User: The target is the ferredoxin component of the naphthalene 1,2-dioxygenase/salicylate 5-hydroxylase systems, from the PVC group.

Target sequence: MPWIKAAKSQDVPVGTGKLVIVDDYLIALFNVDGVFYAIDDACPHQGAPLSDGRVEGCVAICPWHGAEFDVTTGKLLGGPGVRDVQAYAVKTKEDDVLIEVP

Starting minibinder: MKLTKEEAIEIVKEREEELDIELFEIIEIYKDENGNYIVIAVLAKGKKSGKTFYIAYVIDENGIPLSVYSDNEEEVKKYVKR

Co-folded model of the target and the binder:
């Protein structure tokens, strides 16, 4: 599966999320204490952008109804949700953030 | 003050600049019963599949936008009716 450059590390400050569009995927890229994690951006409940929500530790919190997802695995942890989201492998090379997509 | 159609479009364009995303096409813009502007647009197309991603903005009378996504136009419209 290809590794695609999704962002510069400086464009995603610690404690924030950013929407990146990689091939056919809308991905929320989170910077948690200098480590990057990637999950689907669209919350499965009503399509709200997880990248616009809060991130507390490795938990992304949907901005509309508070569904909580583990950014490391994509698993639904709590709140109003219907399913897990996809998690994507992330690596950095110099200042590039790369995401592996199918 | 009540938000105009032109102001709603400008808010969407400012949001797109913040995200470094260019909307391909605004499909529909209307005012709901609560005074919000609803803007339905094509957000992006997938590079491999050509799949269309749709976005809906709900912009309140103060100009504060919220957004939702779907790869289905009817689904994104349904999301913003609530």

Model: All structures and binding outcomes here are computed, not measured.

User: Does Arg15Met + Lys47Gln make the binder bind better?

Model: No, predicted binding is far worse. Arg15, in the binder's first helix, forms a salt bridge with target Asp52, while loop residue Lys47 hydrogen-bonds through its backbone to target Asp23 and Asp24. The variant cannot be placed reliably. Removing positive charges facing acidic residues is a plausible cause, though neither substitution is isolated.

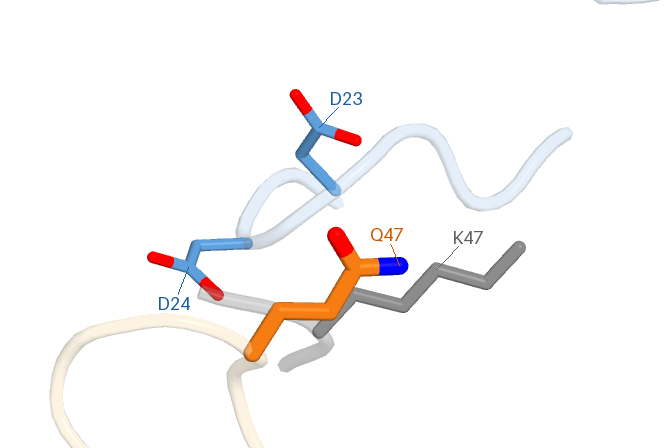
Lys47Gln overlaid on the earlier pose near target Asp23 and Asp24, with the old side chain gray, the new orange and target residues blue. In every panel, a dashed line is a polar contact in that particular model; some don't hold up in repeat predictions, and the text doesn't count them.

User: Does Ala44Val favour binding or disfavour it?

Model: It disfavours it in the prediction. Ala44, on the binder's second strand, only grazes target Ile21. Valine may be too bulky here, but its variant has no dependable pose to confirm that.

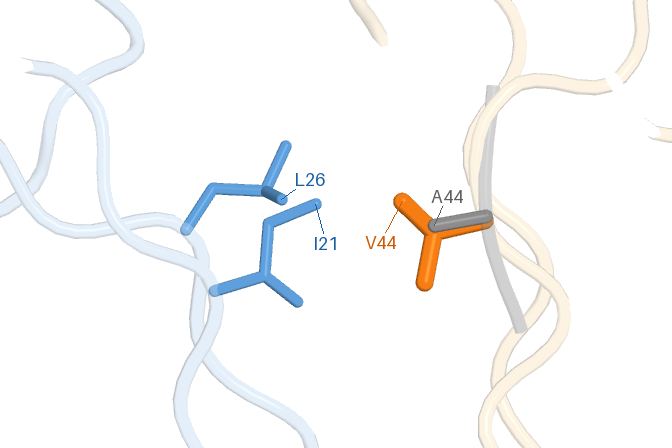
Ala44Val overlaid on the earlier pose near target Ile21 and Leu26.

User: Is the Phe53Leu variant worth pursuing?

Model: No, it is expected to bind worse. Phe53, on the binder's third strand, rests against target Asp24 and Leu26. Leucine is also hydrophobic, so its shape may be at fault, but the pose is too uncertain to tell.

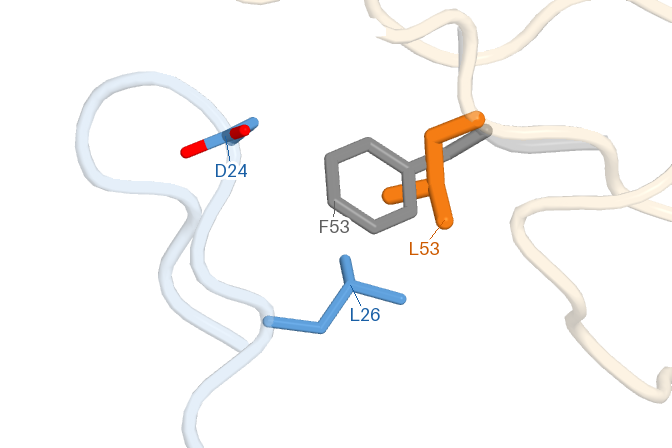
Phe53Leu near target Asp24 and Leu26.

User: Rate Val68Ser: helps, hurts, or neutral?

Model: It helps predicted binding and becomes the best design so far. On the binder's fourth strand, valine lies against target Gly47 and Trp64. Serine keeps the Trp64 contact and hydrogen-bonds to the backbone of target Gln46, while the backbone of neighbouring Ser67 gains a hydrogen bond to Trp64. A small hydroxyl seems to suit this exposed target backbone.

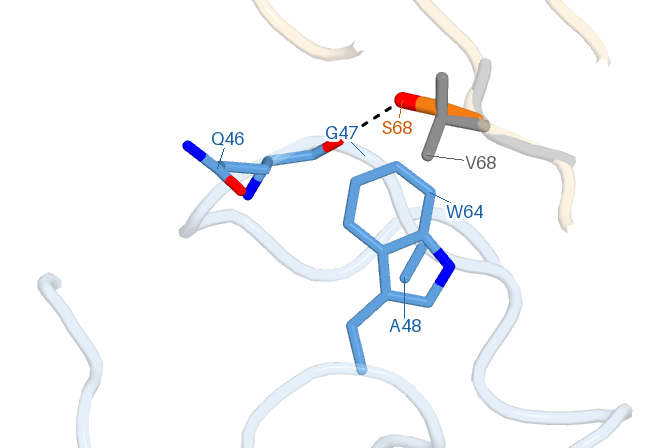
Val68Ser near target Gln46, Gly47 and Trp64.

User: Should I prioritize Arg15Lys + Phe53Asn?

Model: No, computed binding falls sharply, and no trustworthy pose emerges. Lysine keeps the charge but may not reproduce arginine's salt bridge to target Asp52, and asparagine puts a polar group where phenylalanine covers target Leu26. Either could be responsible.

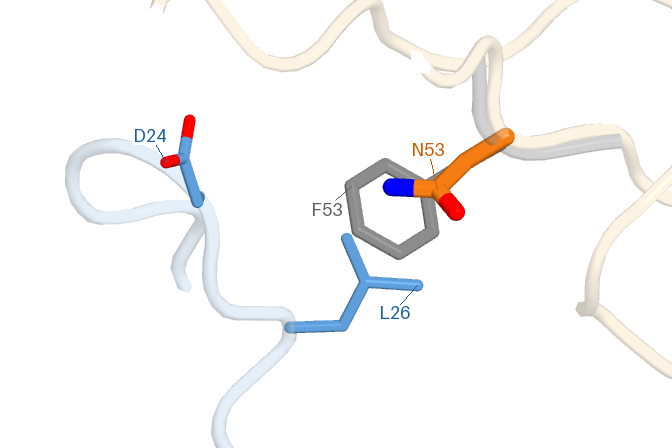
Phe53Asn overlaid on the earlier pose near target Asp24 and Leu26.

User: Does Arg82Gln improve binding?

Model: No, predicted binding stays about the same. This is the binder's last residue, and neither side chain makes lasting contact with the target. Arginine stays.

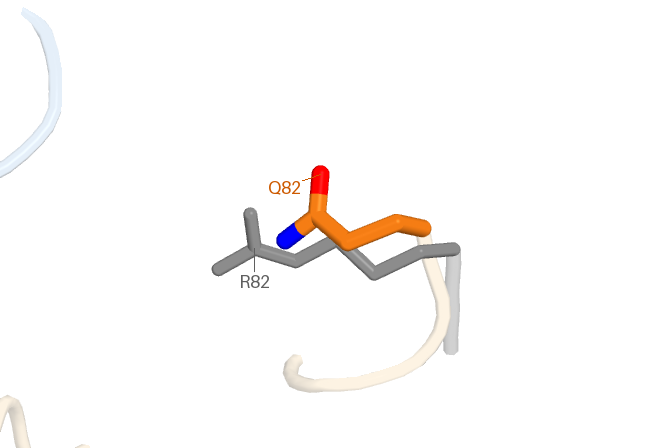
Arg82Gln, with no target residue close enough to draw.

User: Is Leu43Met favourable or unfavourable?

Model: Unfavourable, as modelled. Leu43, on the binder's second strand, sits against target Leu26. Methionine only brushes target Leu19 and Leu26, and binder Ala44 loses its contact with target Ile21. Leucine's branched shape probably fits this hydrophobic patch more snugly.

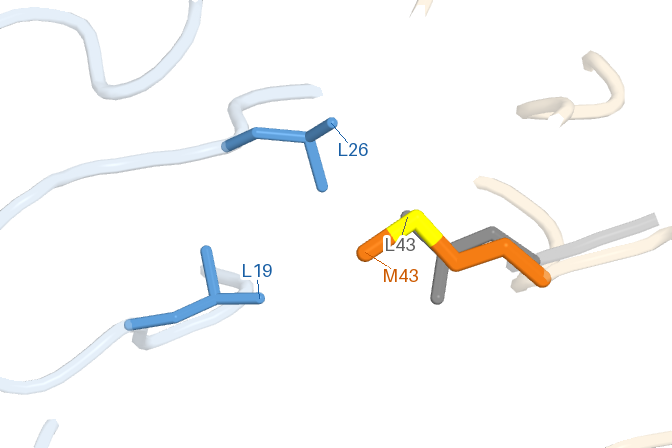
Leu43Met near target Leu19 and Leu26.

User: Is Glu16Gln + Ser68Val worth pursuing?

Model: No, it is predicted to bind worse. Position 16, in the binder's first helix, has no stable target contact either way. Valine again lies against target Gly47 and Trp64 but gives up the hydrogen bond to Gln46. That loss is the likelier cause, given the earlier Val68Ser result, even though binder Leu19 now meets target Leu19 and binder Ser67 hydrogen-bonds to target Asp52.

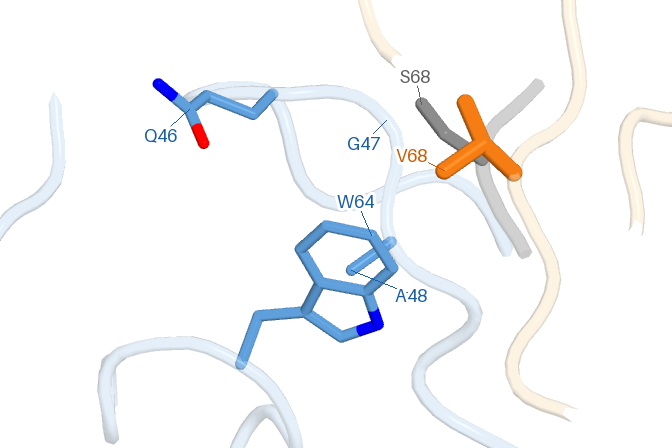
Ser68Val near target Gln46, Gly47 and Trp64.

User: How would you rate Arg15His + Leu43His?

Model: It hurts predicted binding. His15 hardly reaches target Asp52, so the salt bridge goes, and His43 only skims target Leu19 and Leu26. Binder Lys47 gains contact with target Ile21 but loses its backbone hydrogen bond to Asp24, and binder Lys48 loses its salt bridge to Asp23. The two substitutions' effects cannot be separated.

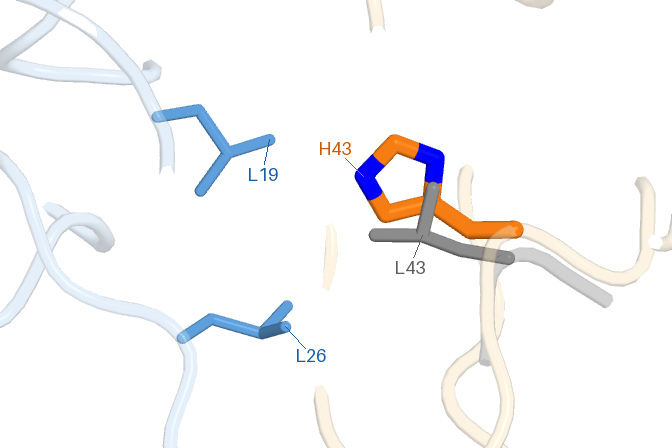
Leu43His near target Leu19 and Leu26.

User: Should Leu43Ala be a priority?

Model: No, expected binding falls. Alanine appears too short to reach target Leu26 as leucine does. Binder Lys48 also loses its salt bridge to target Asp23, and a new contact between binder Lys51 and target Asp24 evidently does not compensate.

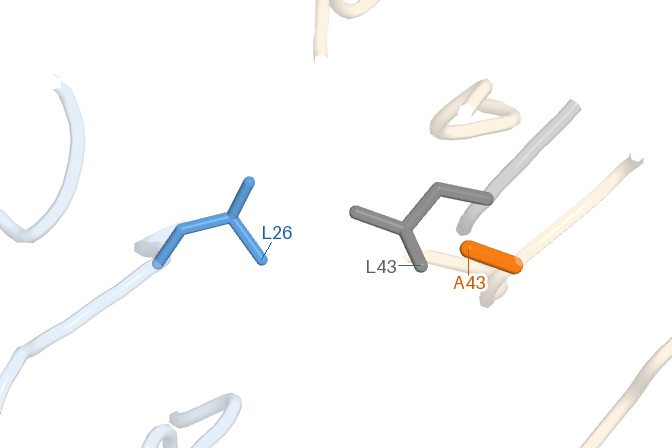
Leu43Ala near target Leu26.

User: Does Phe53Ile make it bind better?

Model: Yes, predicted binding rises greatly, making this the best design so far. Like phenylalanine, isoleucine contacts target Asp24 and Leu26, but its surroundings shift. Binder Leu43 takes over from Ala44 against target Ile21, and binder Lys51 meets Asp24, while binder Lys47 loses contacts with Asp23. Since leucine did worse here, size alone is an unlikely explanation. Isoleucine branches close to the backbone, which suits strands and may seat this one better.

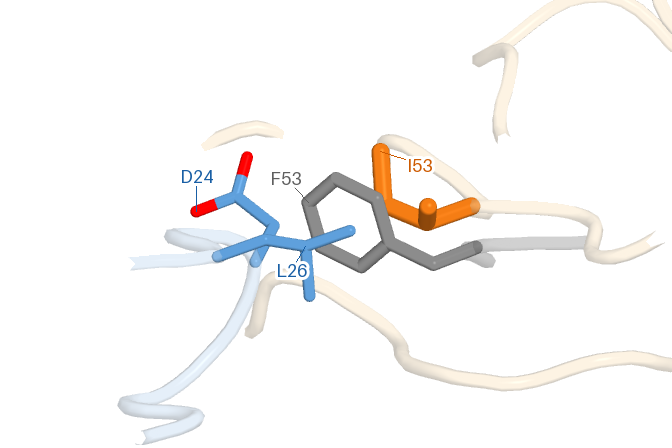
Phe53Ile near target Asp24 and Leu26.

User: On this new design, does Arg82Gln favour binding or disfavour it?

Model: Neither, the prediction suggests. The binder's terminal arginine now grazes target Trp64, and glutamine makes no persistent contact. So light a touch seems to count for little, and the substitution is not kept.

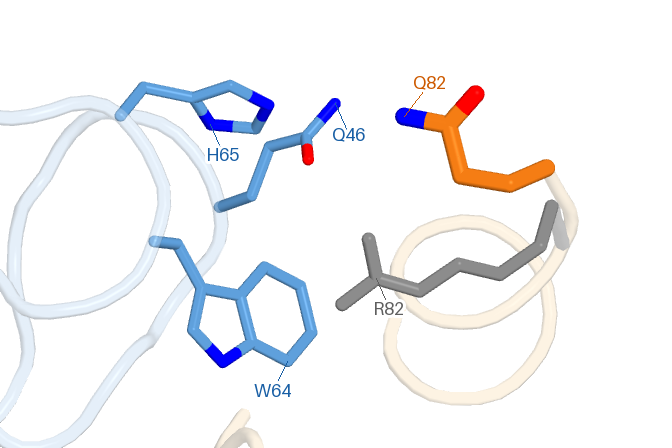
Arg82Gln near target Gln46, Trp64 and His65.

User: Is Thr52Ile + Ser67Arg worth pursuing?

Model: Yes, it is expected to bind better, and both substitutions enter the best design so far. Position 52, on the binder's third strand, stays clear of the target. On the fourth strand, Ser67 only brushes target Gly47, Ala48, Pro49 and Trp64, whereas arginine lies along Pro49 and forms a salt bridge with Asp52. Binder Ile21 also regains contact with target Ile21. Arginine is the likelier contributor, but it is not tested alone.

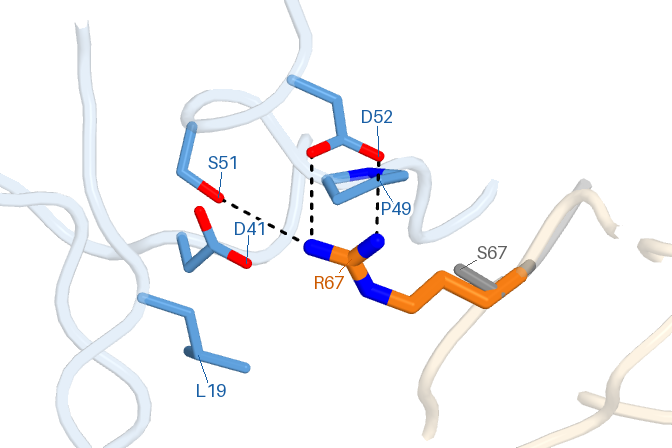
Ser67Arg near target Asp41, Pro49 and Asp52.

User: Does Gly46Val help, hurt, or make no difference?

Model: It hurts badly in the prediction. Gly46, on the binder's second strand, just touches target Asp23 and Asp24, while valine grazes only Asp24. Binder Lys47 loses its backbone hydrogen bond to Asp23, binder Leu43 leaves target Ile21, and binder Ile53 leaves Asp24. A side chain here may crowd the interface or prevent a backbone shape that glycine allows.

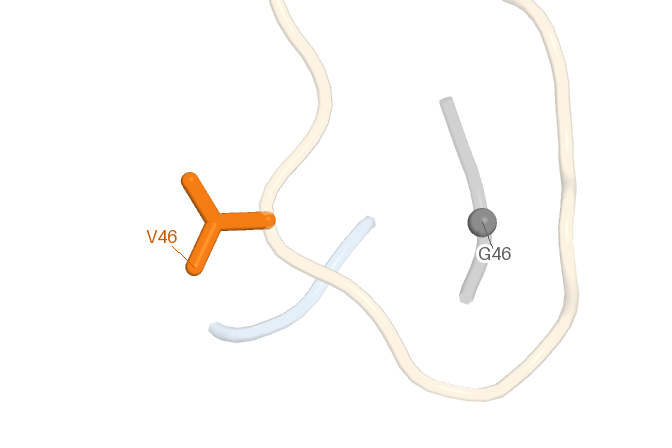
Gly46Val with the old binder overlaid on the new pose and no target residue close enough to draw.

User: Should I prioritize Leu66Tyr + Arg67Glu?

Model: No, modelled binding drops. On the binder's fourth strand, tyrosine contacts target Trp64 more fully than leucine, and elsewhere binder Asp20 gains a salt bridge with target Lys18. Glutamate still lies against target Pro49, but it replaces the salt bridge to Asp52 with a like charge. Repulsion probably outweighs the gains, leaving tyrosine's own effect unknown.

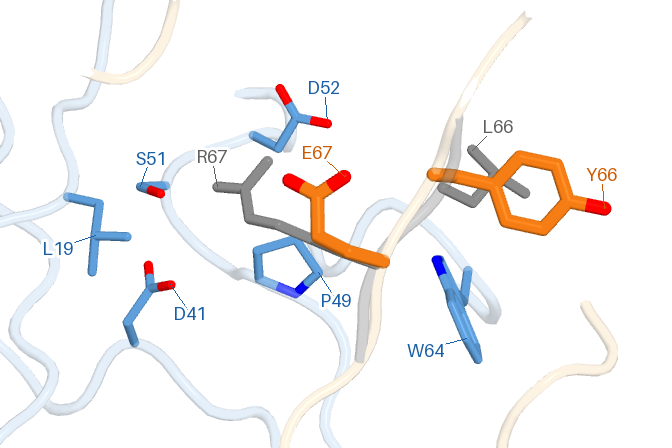
Leu66Tyr + Arg67Glu near target Pro49, Asp52 and Trp64.

User: Does Tyr79Thr improve binding?

Model: No, predicted binding is much worse. Tyr79, in the binder's second helix, covers target Gln46 and Gly47. Threonine probably cannot replace that broad ring, though the variant's placement is too uncertain to show its contacts.

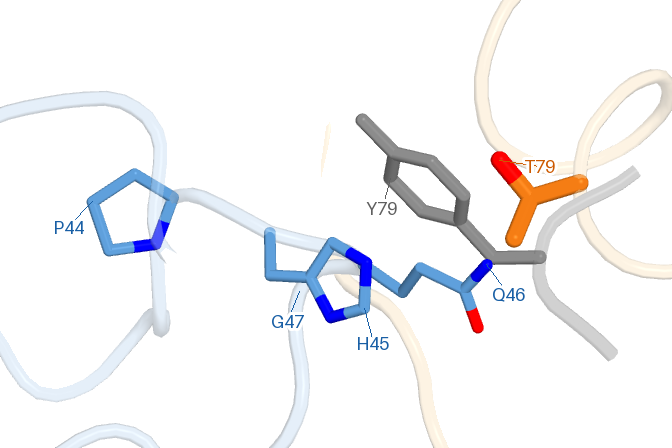
Tyr79Thr overlaid on the earlier pose near target Gln46 and Gly47.

User: Does Arg15Asn + Tyr79Gln favour binding or disfavour it?

Model: It strongly disfavours computed binding, and no reliable pose results. The variant removes both the charge paired with target Asp52 and the ring over target Gln46 and Gly47. Tyr79Thr suggests that losing the ring could be enough.

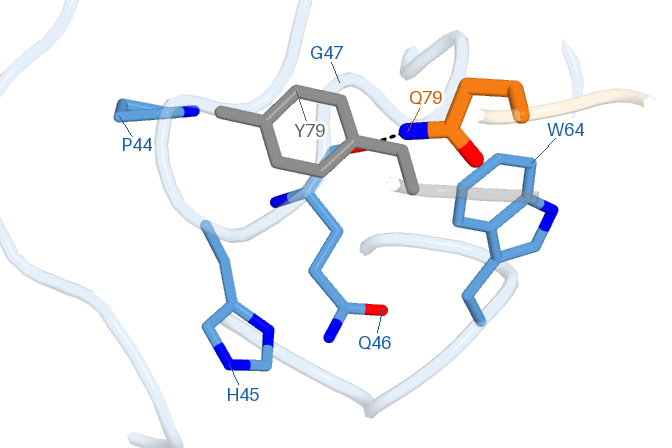
Tyr79Gln near target Gln46, Gly47 and Trp64.

User: Is Gly46Asp worth pursuing?

Model: No, it is predicted to bind far worse. Where glycine makes only light contact, aspartate presses a negative charge against target Asp24. Binder Lys47 loses its backbone hydrogen bond to target Asp23, binder Ser49 its hydrogen bond to Asp24, and binder Lys51 its contact there. Repulsion probably contributes, but neutral valine also fares badly, so glycine itself seems to matter.

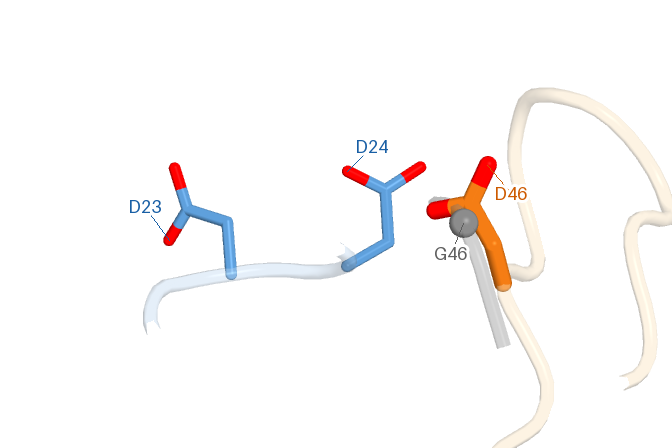
Gly46Asp near target Asp23 and Asp24.

User: Which design is best overall, and what does this target want?

Model: The best carries Thr52Ile + Phe53Ile + Ser67Arg + Val68Ser. It is predicted to bind far better than the starting design, with a confidently modelled interface.

Final sequence: MKLTKEEAIEIVKEREEELDIELFEIIEIYKDENGNYIVIAVLAKGKKSGKIIYIAYVIDENGIPLRSYSDNEEEVKKYVKR

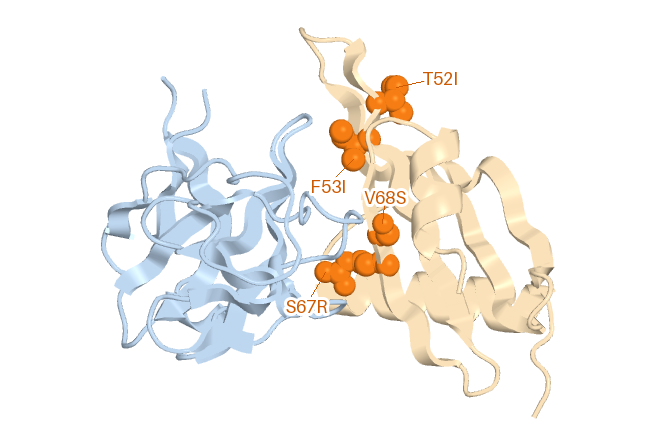
The final complex, with the target pale blue, the binder pale orange and side chains changed from the start as orange spheres.

The predictions favour branched hydrophobic side chains over target Ile21 and Leu26, specifically binder Leu43 and Ile53, with binder Ile21 alongside. They favour positive charge at target Asp52, supplied by binder Arg15 and Arg67, although neither position is changed alone. Beside target Asp23 and Asp24, they favour binder Gly46, with hydrogen bonds from Ser49 and the Lys47 backbone.

Around target Gln46, Gly47 and Trp64, they favour a small hydroxyl at binder position 68 and the ring of Tyr79. Binder Tyr69, never varied, contacts target Leu26, Ala42 and Pro49 and hydrogen-bonds to Asp41 and the Gly47 backbone. Binder position 82 appears to matter little.

The predictions argue against negative charges near target Asp24 or Asp52, extra bulk at binder positions 44 and 46, shrinking Leu43 or Tyr79, and treating similar hydrophobic side chains as interchangeable.